Binder variants against the Meloidogyne NTF2-related export protein

A histidine projecting from a helix, beside a patch of alanines and a valine, marks this site on the NTF2-related export protein of Meloidogyne. A 94-residue minibinder was modelled across that helix and the neighbouring strands.

Target: MAYNTNFDQVGQAFIAHYYSKFDVPDVAARTAGLTDLYDADLSFMTFEGTPVRGRAAILEKFGSLQFRSIQHAITMTDCQPLPDGSILVTVIGQLKTDDDPVNSFNHCFVLKPNTTGSFYISNEIFRLILH

Starting binder: QNANGFDDDELREFLAAAREIFKGKKDAEKALDKAQAVVDDPDATPGEIVVQFAKLIGALSLAYLKDPSLDYKVSQVFQFFKTGEIFFKFLKGQ

Folding the sequences together gives this model.
């Protein structure tokens, strides 16, 4: 296995793409836009401390979130190559839902190449930073 | 199409629209200048363009959160990029 020399370009592009598909008002559109980013069995998310496994459960978790509007504003994205060609990504930013106060968040991803050369989210952690 | 695989006219159109909306927002204008420079560089690679536009979207989003009066305008401009087409195309080429 070798490091991906394009890790920063891929990570930055993935994060921008991810939130462009997440930050839509319609749940069905969000689900459709995110479906191909997760693997049916291998994706593993911890959302505010709760583990969620597999594409279907992850998308169901997102569909259960109570808001009509949402926006993630990225402060910074840091990317690292991993030995197997995967990419570690960490995001710090601000999140606004509806008319609620803005909260900071941390969002971490491991992007793993699949057999077709595309990337999927193999691991994901999301935390609001509540101060 | 050009050598970087993107439609530079679409990118320039987005930059012009965003510059008008974020006029007076110094950090957003700095990010717009950097994205403009990479689009104007005939040797820029697709990866260089993608990185600068990802950073641009972040800076514009942050400026929007600091000034909610921009909400309607930002929604219209970001609709062009909310489909994620530039980033999706780059990711598929990787």
């Amino acid at each position: 296995m070798a490091y991906n020399t394009n890790f920063d370009q891929v990570g930055q592009a993935f994060i921008a793409h991810y939130y462009s598909k997440f930050d839509v008002p319609d749940v069905a559109a969000r689900t459709a836009g995110l479906t191909d980013l997760y693997d049916a069995d291998l994706s593993f998310m911890t959302f505010e401390g709760t583990p969620v496994r597999g594409r279907a459960a992850i998308l169901e978790k997102f569909g259960s979130l109570q808001f009509r509007s949402i926006q993630h504003a990225i402060t910074m994205t840091d990317c690292q190559p991993l030995p197997d060609g995967s990419i570690l990504v960490t995001v710090i930013g601000q999140l606004k839902t509806d008319d609620d106060p803005v909260n900071s968040f941390n969002h971490c991803f491991v992007l793993k190449p699949n057999t077709t050369g595309s990337f999927y989210i193999s691991n994901e952690i999301f935390r609001l930073i509540l101060h | 199409q050009n050598a970087n695989g993107f439609d530079d006219d679409e990118l320039r159109e987005f930059l012009a629209a965003a510059r008008e909306i974020f006029k007076g927002k110094k950090d957003a204008e700095k990010a717009l200048d950097k994205a403009q420079a990479v689009v104007d560089d005939p040797d820029a690679t697709p990866g260089e363009i993608v990185v600068q536009f990802a950073k641009l979207i972040g800076a514009l989003s942050l400026a929007y959160l600091k000034d909610p009066s921009l909400d309607y305008k930002v929604s219209q401009v970001f609709q062009f990029f909310k489909t994620g087409e530039i980033f999706f195309k780059f990711l598929k080429g990787q």

All structures and binding effects described here were computed, and however plausible, none was measured. Substitutions always refer to the binder, and each mutant was compared with the reference, the best design up to that point.

1. Lys82Arg, Phe87Leu and Phe88Tyr lowered predicted affinity. In the starting binder, Lys82 hydrogen-bonded to the backbone of target Asp23, while both phenylalanines, on helix 5, lay against target His17. The mutant could not be placed reliably, leaving the cause unresolved.

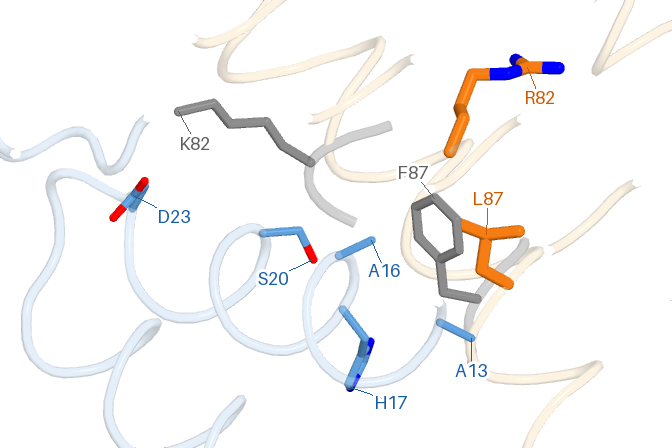
Phe87Leu and Lys82Arg near target His17 and Asp23, with old side chains gray, new ones orange and target residues blue. The close-ups each come from a single predicted structure, whose polar contacts are dashed; the description keeps to bonds found in a majority of the models.

2. With Leu65Asp, Lys82Glu and Phe87Glu, computed binding went down sharply. Binder Leu65 had rested on the target's strands at Ala73, Gln94 and Lys96. No dependable pose emerged, but replacing two hydrophobic contacts with carboxylates, which are costly to strip of water, may explain the loss.

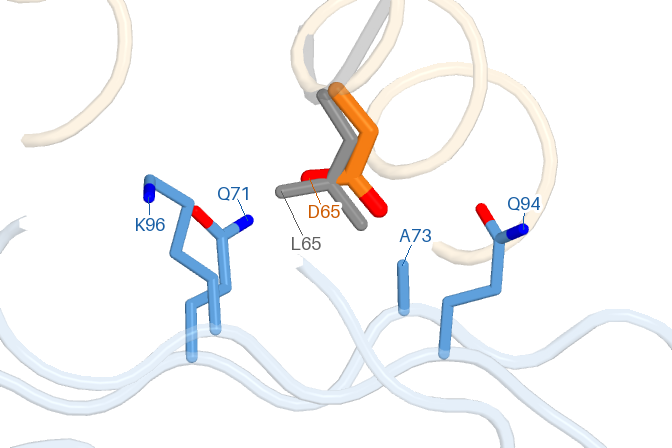
Leu65Asp overlaid on the reference pose, beside target Ala73, Gln94 and Lys96.

3. Phe87Leu with Phe88Thr came out far behind in the prediction. The ring of binder Phe87 had covered target Ala13, Ala16 and His17. Shrinking it and its neighbour together probably left that surface poorly filled, although the mutant's position was uncertain.

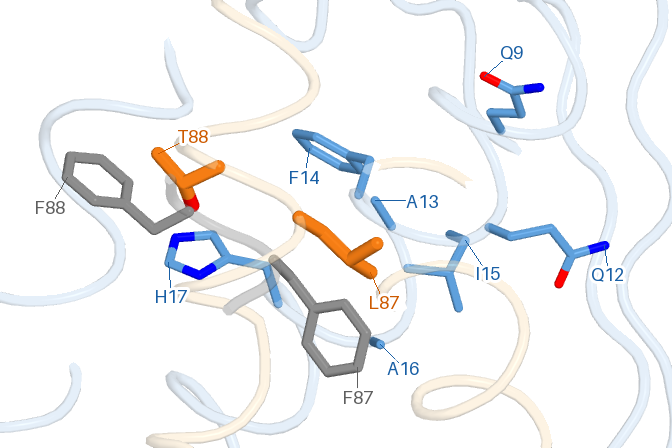
Phe87Leu and Phe88Thr on the reference pose, facing target Ala13, Ala16 and His17.

4. Tyr64Leu and Phe88Ile left predicted affinity about level and were not kept. Isoleucine preserved the contact with target His17, whereas leucine only grazed target Gln71, where the tyrosine had packed. Neither aromatic ring appeared essential.

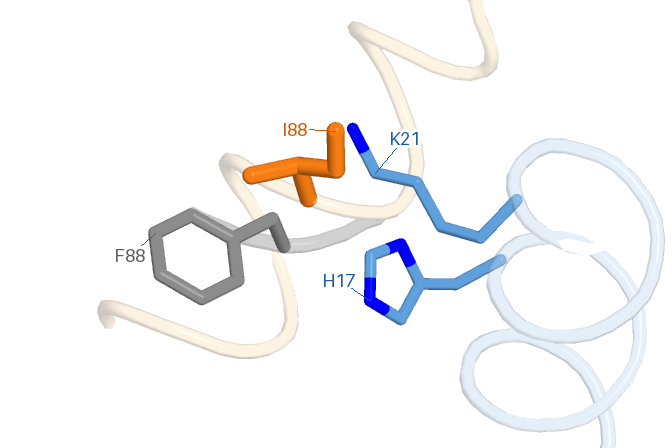
Phe88Ile beside target His17 and Lys21.

5. Leu91Ser was expected to give a weaker binder. This helix 5 leucine had nestled among target Val10, Ala13, Phe14 and His17. A small, polar serine presumably could not fill that largely nonpolar space, and no trustworthy pose was found.

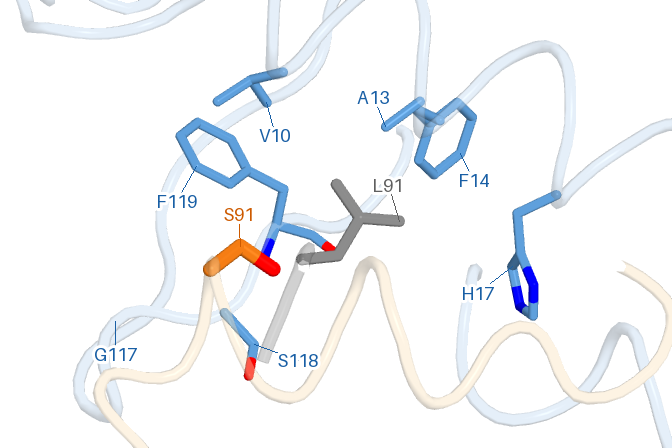
Leu91Ser on the reference pose, among target Val10, Ala13, Phe14 and His17.

6. Tyr64Asn and Leu65Arg made little difference to computed binding, so the reference stood. Asparagine scarcely reached target Gln71, but arginine hydrogen-bonded to it and still leaned on target Lys96. The new polar contact may have offset the lost packing.

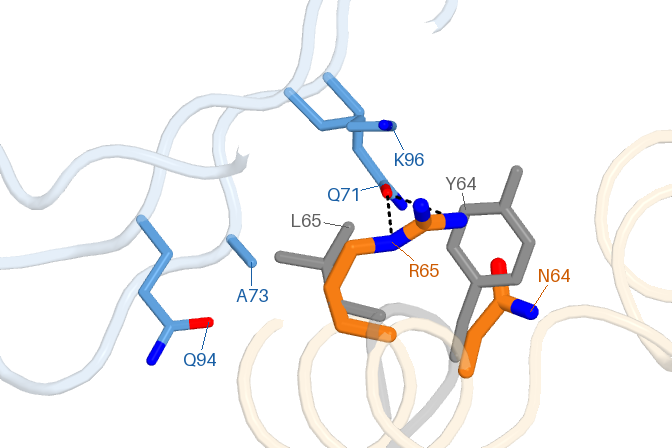
Leu65Arg and Tyr64Asn near target Gln71 and Lys96.

7. The calculation disfavored Ala54Tyr with Phe87Leu. Binder Ala54, on helix 3, had sat against target Gln12, where a tyrosine might be crowded. Without a reliable pose, that effect could not be separated from losing the ring at position 87.

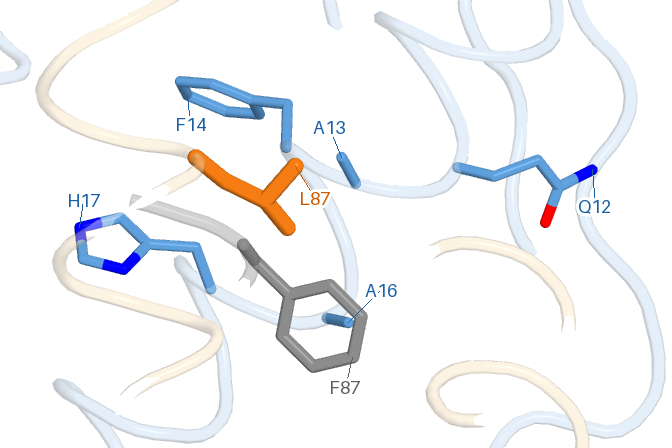
Phe87Leu overlaid on the reference pose, near target Ala13, Ala16 and His17.

8. Phe87Glu and Phe88Leu made predicted affinity fall steeply. The new contacts were uncertain, but position 88 had already tolerated an aliphatic residue, so the likelier cause was a charge placed over target Ala13 and Ala16.

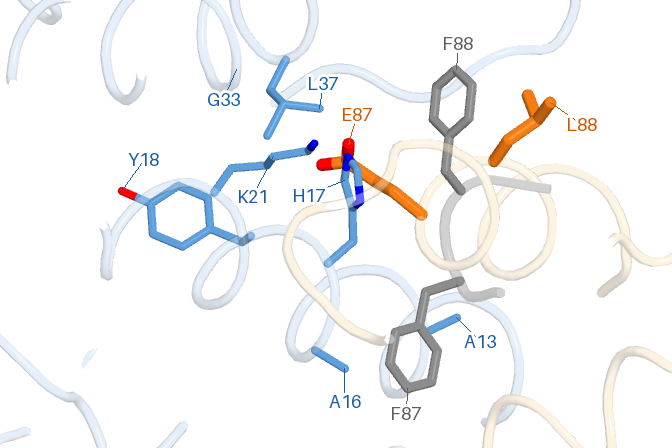
Phe87Glu and Phe88Leu on the reference pose, around target Ala13, Ala16 and His17.

9. Gly47Ser with Gln94Arg was strongly disfavored by the calculation. Binder Gly47 had just brushed target Gln9, and the binder's terminal Gln94 had hydrogen-bonded to target Asn6 and touched Val10. Either substitution could have disturbed this end of the site, and the mutant gave no clear pose.

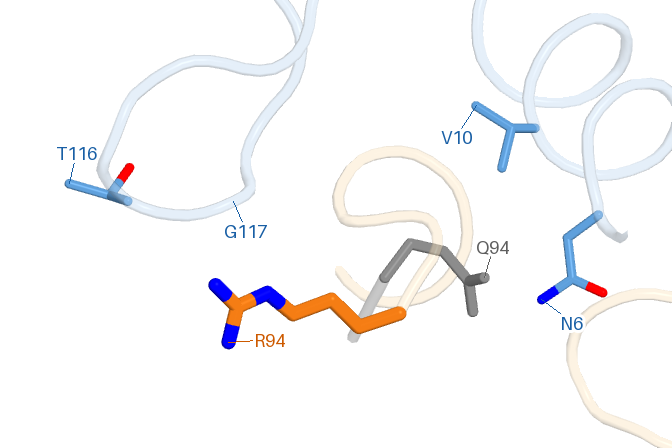
Gln94Arg on the reference pose, near target Asn6 and Val10.

10. With Ile57Arg and Phe88Leu, predicted affinity rose, and this mutant became the reference. Binder Ile57, on helix 3, had made no consistent contact, whereas arginine lay against target Tyr19, hydrogen-bonded to Ser20 and formed a salt bridge with Asp23. Leucine simply maintained the contact with target His17. The long, positively charged side chain was the probable source of the gain, though it was not tested alone.

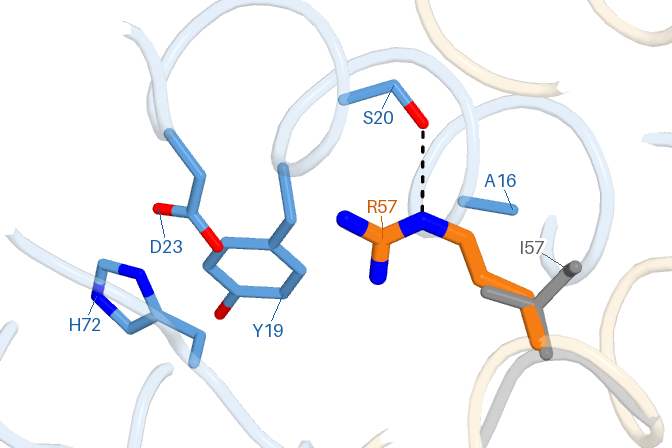
Ile57Arg with target Tyr19, Ser20 and Asp23.

11. Phe87Leu and Phe90Ser sent computed binding far down. Binder Phe90 had covered target Gln9, Val10 and Ala13, next to the patch under position 87. Removing both rings likely stripped helix 5 of much of its hydrophobic contact, and no convincing pose remained.

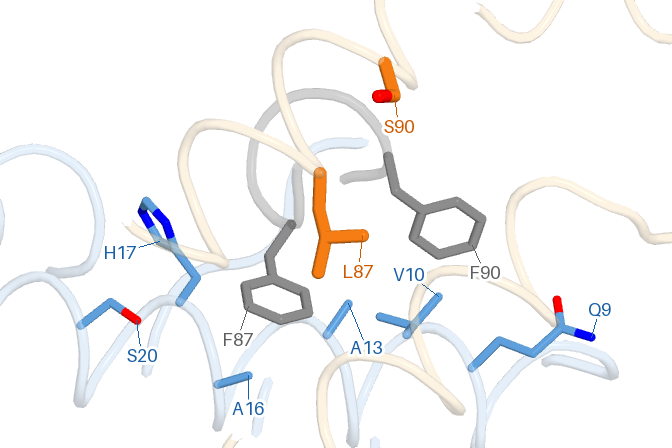
Phe87Leu and Phe90Ser on the reference pose, along target Val10, Ala13 and His17.

12. Gly58Pro, Ser61Asp and Lys82Ile came out behind in the prediction. Proline gained packing against target Ile74, but position 61 lost its hydrogen bond to target Gln71, and position 82 its bond to the target's Asp23 backbone. Binder Leu62 and Leu65 also left target Ala73, suggesting that helix 3 had shifted.

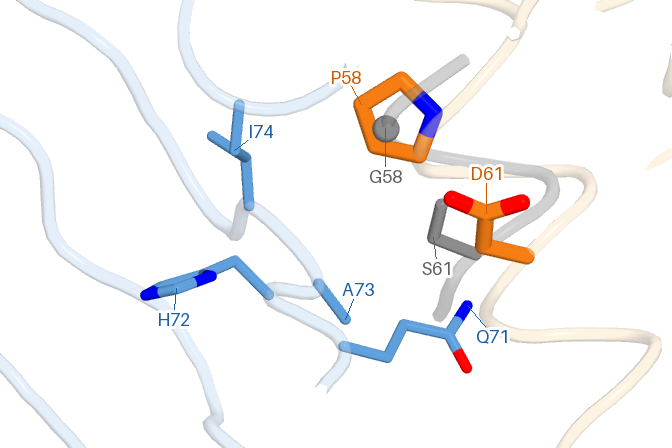
Ser61Asp and Gly58Pro opposite target Gln71 to Ile74.

13. Gly47Tyr alone was expected to yield a much weaker binder. The glycine had lain close to target Gln9, perhaps leaving too little room for a bulky ring, though there was no reliable pose to confirm a clash.

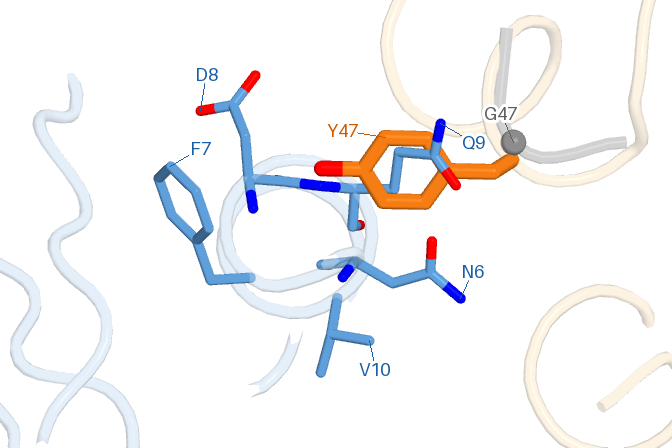
Gly47Tyr overlaid on the reference pose, near target Asn6 and Gln9.

14. Phe87Asn caused a large fall in predicted affinity. The mutant could not be positioned with confidence, but this single substitution isolated the importance of binder Phe87. The methyl groups of target Ala13 and Ala16 plausibly suit a broad nonpolar ring much better than an amide.

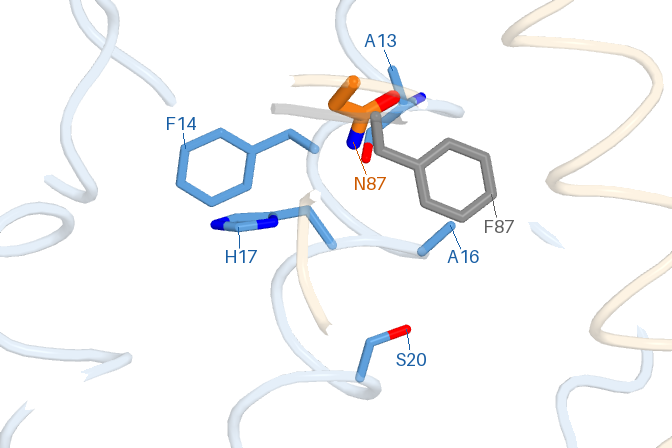
Phe87Asn on the reference pose, facing target Ala13, Ala16 and His17.

15. Arg57Thr, Gly58Met and Phe87Glu finished far behind in the prediction. They removed both the arginine paired with target Asp23 and the ring over the alanine patch, while adding bulk near target Ile74. With the pose uncertain, the loss could not be apportioned.

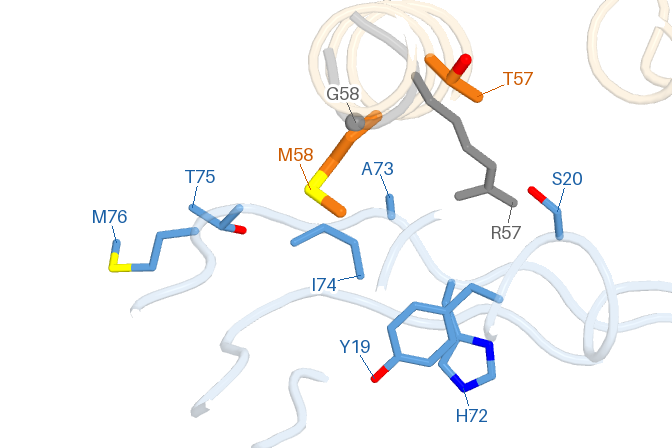
Arg57Thr and Gly58Met on the reference pose, near target Tyr19, Ser20 and Ile74.

16. With Gly47Glu, Lys82Glu and Leu88Ala, computed binding went up, making this the new reference. Binder Glu47 packed against target Gln9. On helix 4, Glu82 exchanged the lysine's bond to target Asp23 for a backbone hydrogen bond to target Lys21 and contact with Val24. Alanine hardly touched target His17, so close packing from position 88 seemed dispensable. No single substitution could be credited.

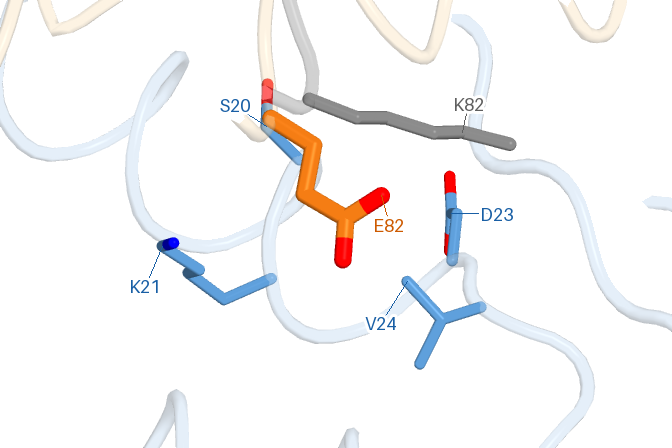
Lys82Glu beside target Lys21, Asp23 and Val24.

17. The reversion Glu47Gly was favored by the calculation and carried forward. It gave up most contact with target Gln9, and binder Arg57 lost its hydrogen bond to target Ser20, so the contacts did not explain the gain. The result implied that the preceding mutant owed its advantage to position 82, position 88 or both.

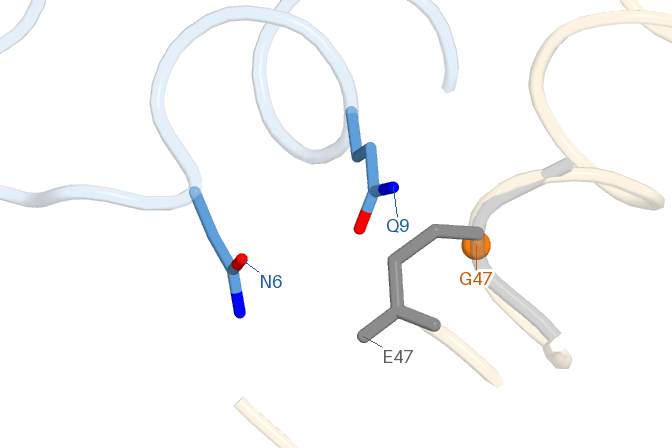
Glu47Gly near target Asn6 and Gln9.

18. Val50Glu and Ser61Arg lowered predicted affinity greatly. Binder Val50 had touched target Ala13, and Ser61 had fitted against target Ala73 while bonding to Gln71. A buried charge or crowding at the strand could have been responsible, but the new arrangement was unresolved.

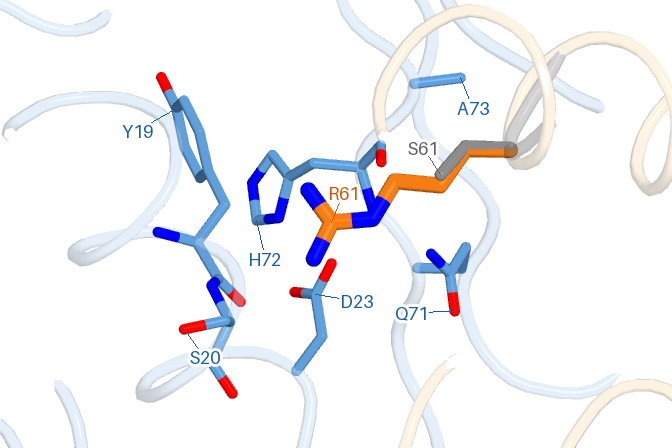
Ser61Arg overlaid on the reference pose, near target Gln71, His72 and Ala73.

19. After Phe90Ala, computed binding went down steeply. Alanine kept only a glancing contact with target Ala13 and no longer reached Gln9 or Val10. The binder's Gln94 also lost hold of target Asn6 and Val10, suggesting that the ring had helped seat the binder's C-terminal end.

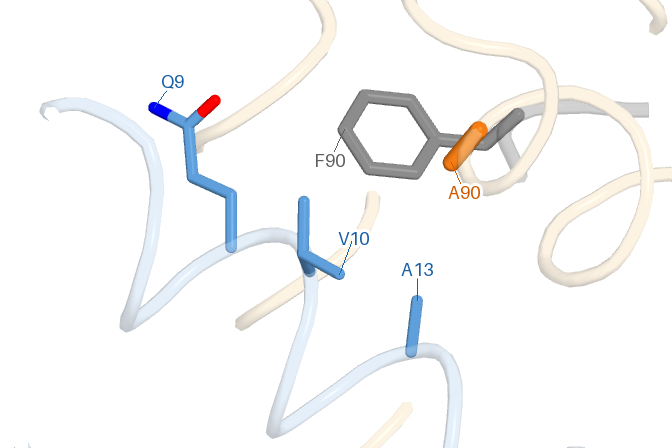
Phe90Ala opposite target Gln9, Val10 and Ala13.

The best design overall was mutant 17, which carried Ile57Arg, Lys82Glu and Phe88Ala and came out far ahead of the start in the prediction.

Final binder: QNANGFDDDELREFLAAAREIFKGKKDAEKALDKAQAVVDDPDATPGEIVVQFAKLRGALSLAYLKDPSLDYKVSQVFQFFETGEIFAKFLKGQ

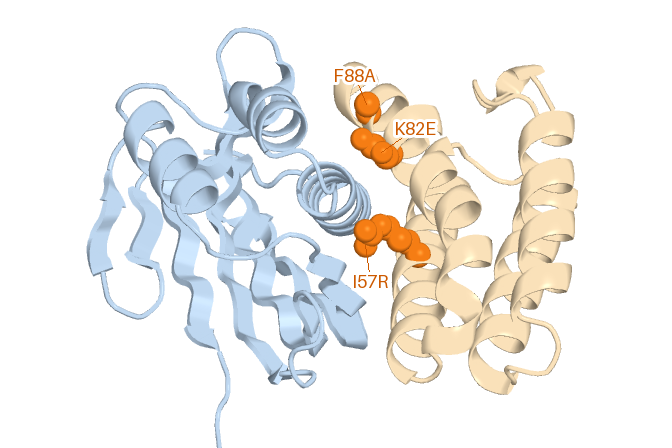
The final complex, with the target pale blue, the binder pale orange and side chains that differ from the start as orange spheres.

Above all, the predictions favored large hydrophobic side chains against the target helix from Gln9 to His17. Binder Phe87, Phe90 and Leu91 carried that contact, and a smaller or polar replacement at any one lowered predicted affinity. The preferred designs also had arginine at binder position 57, reaching target Tyr19 and Asp23, and glutamate at 82 together with alanine at 88. Binder positions 64, 65 and 88 accepted some variety.

Glycine was favored at binder position 47 over both glutamate and tyrosine. Binder Val50, Ala54, Gly58, Ser61 and Gln94 were changed only in combinations, all disfavored, so the case for keeping them was less direct. The calculations argued most consistently against giving up the rings at 87 and 90, or putting polar and charged groups over the target's alanine patch.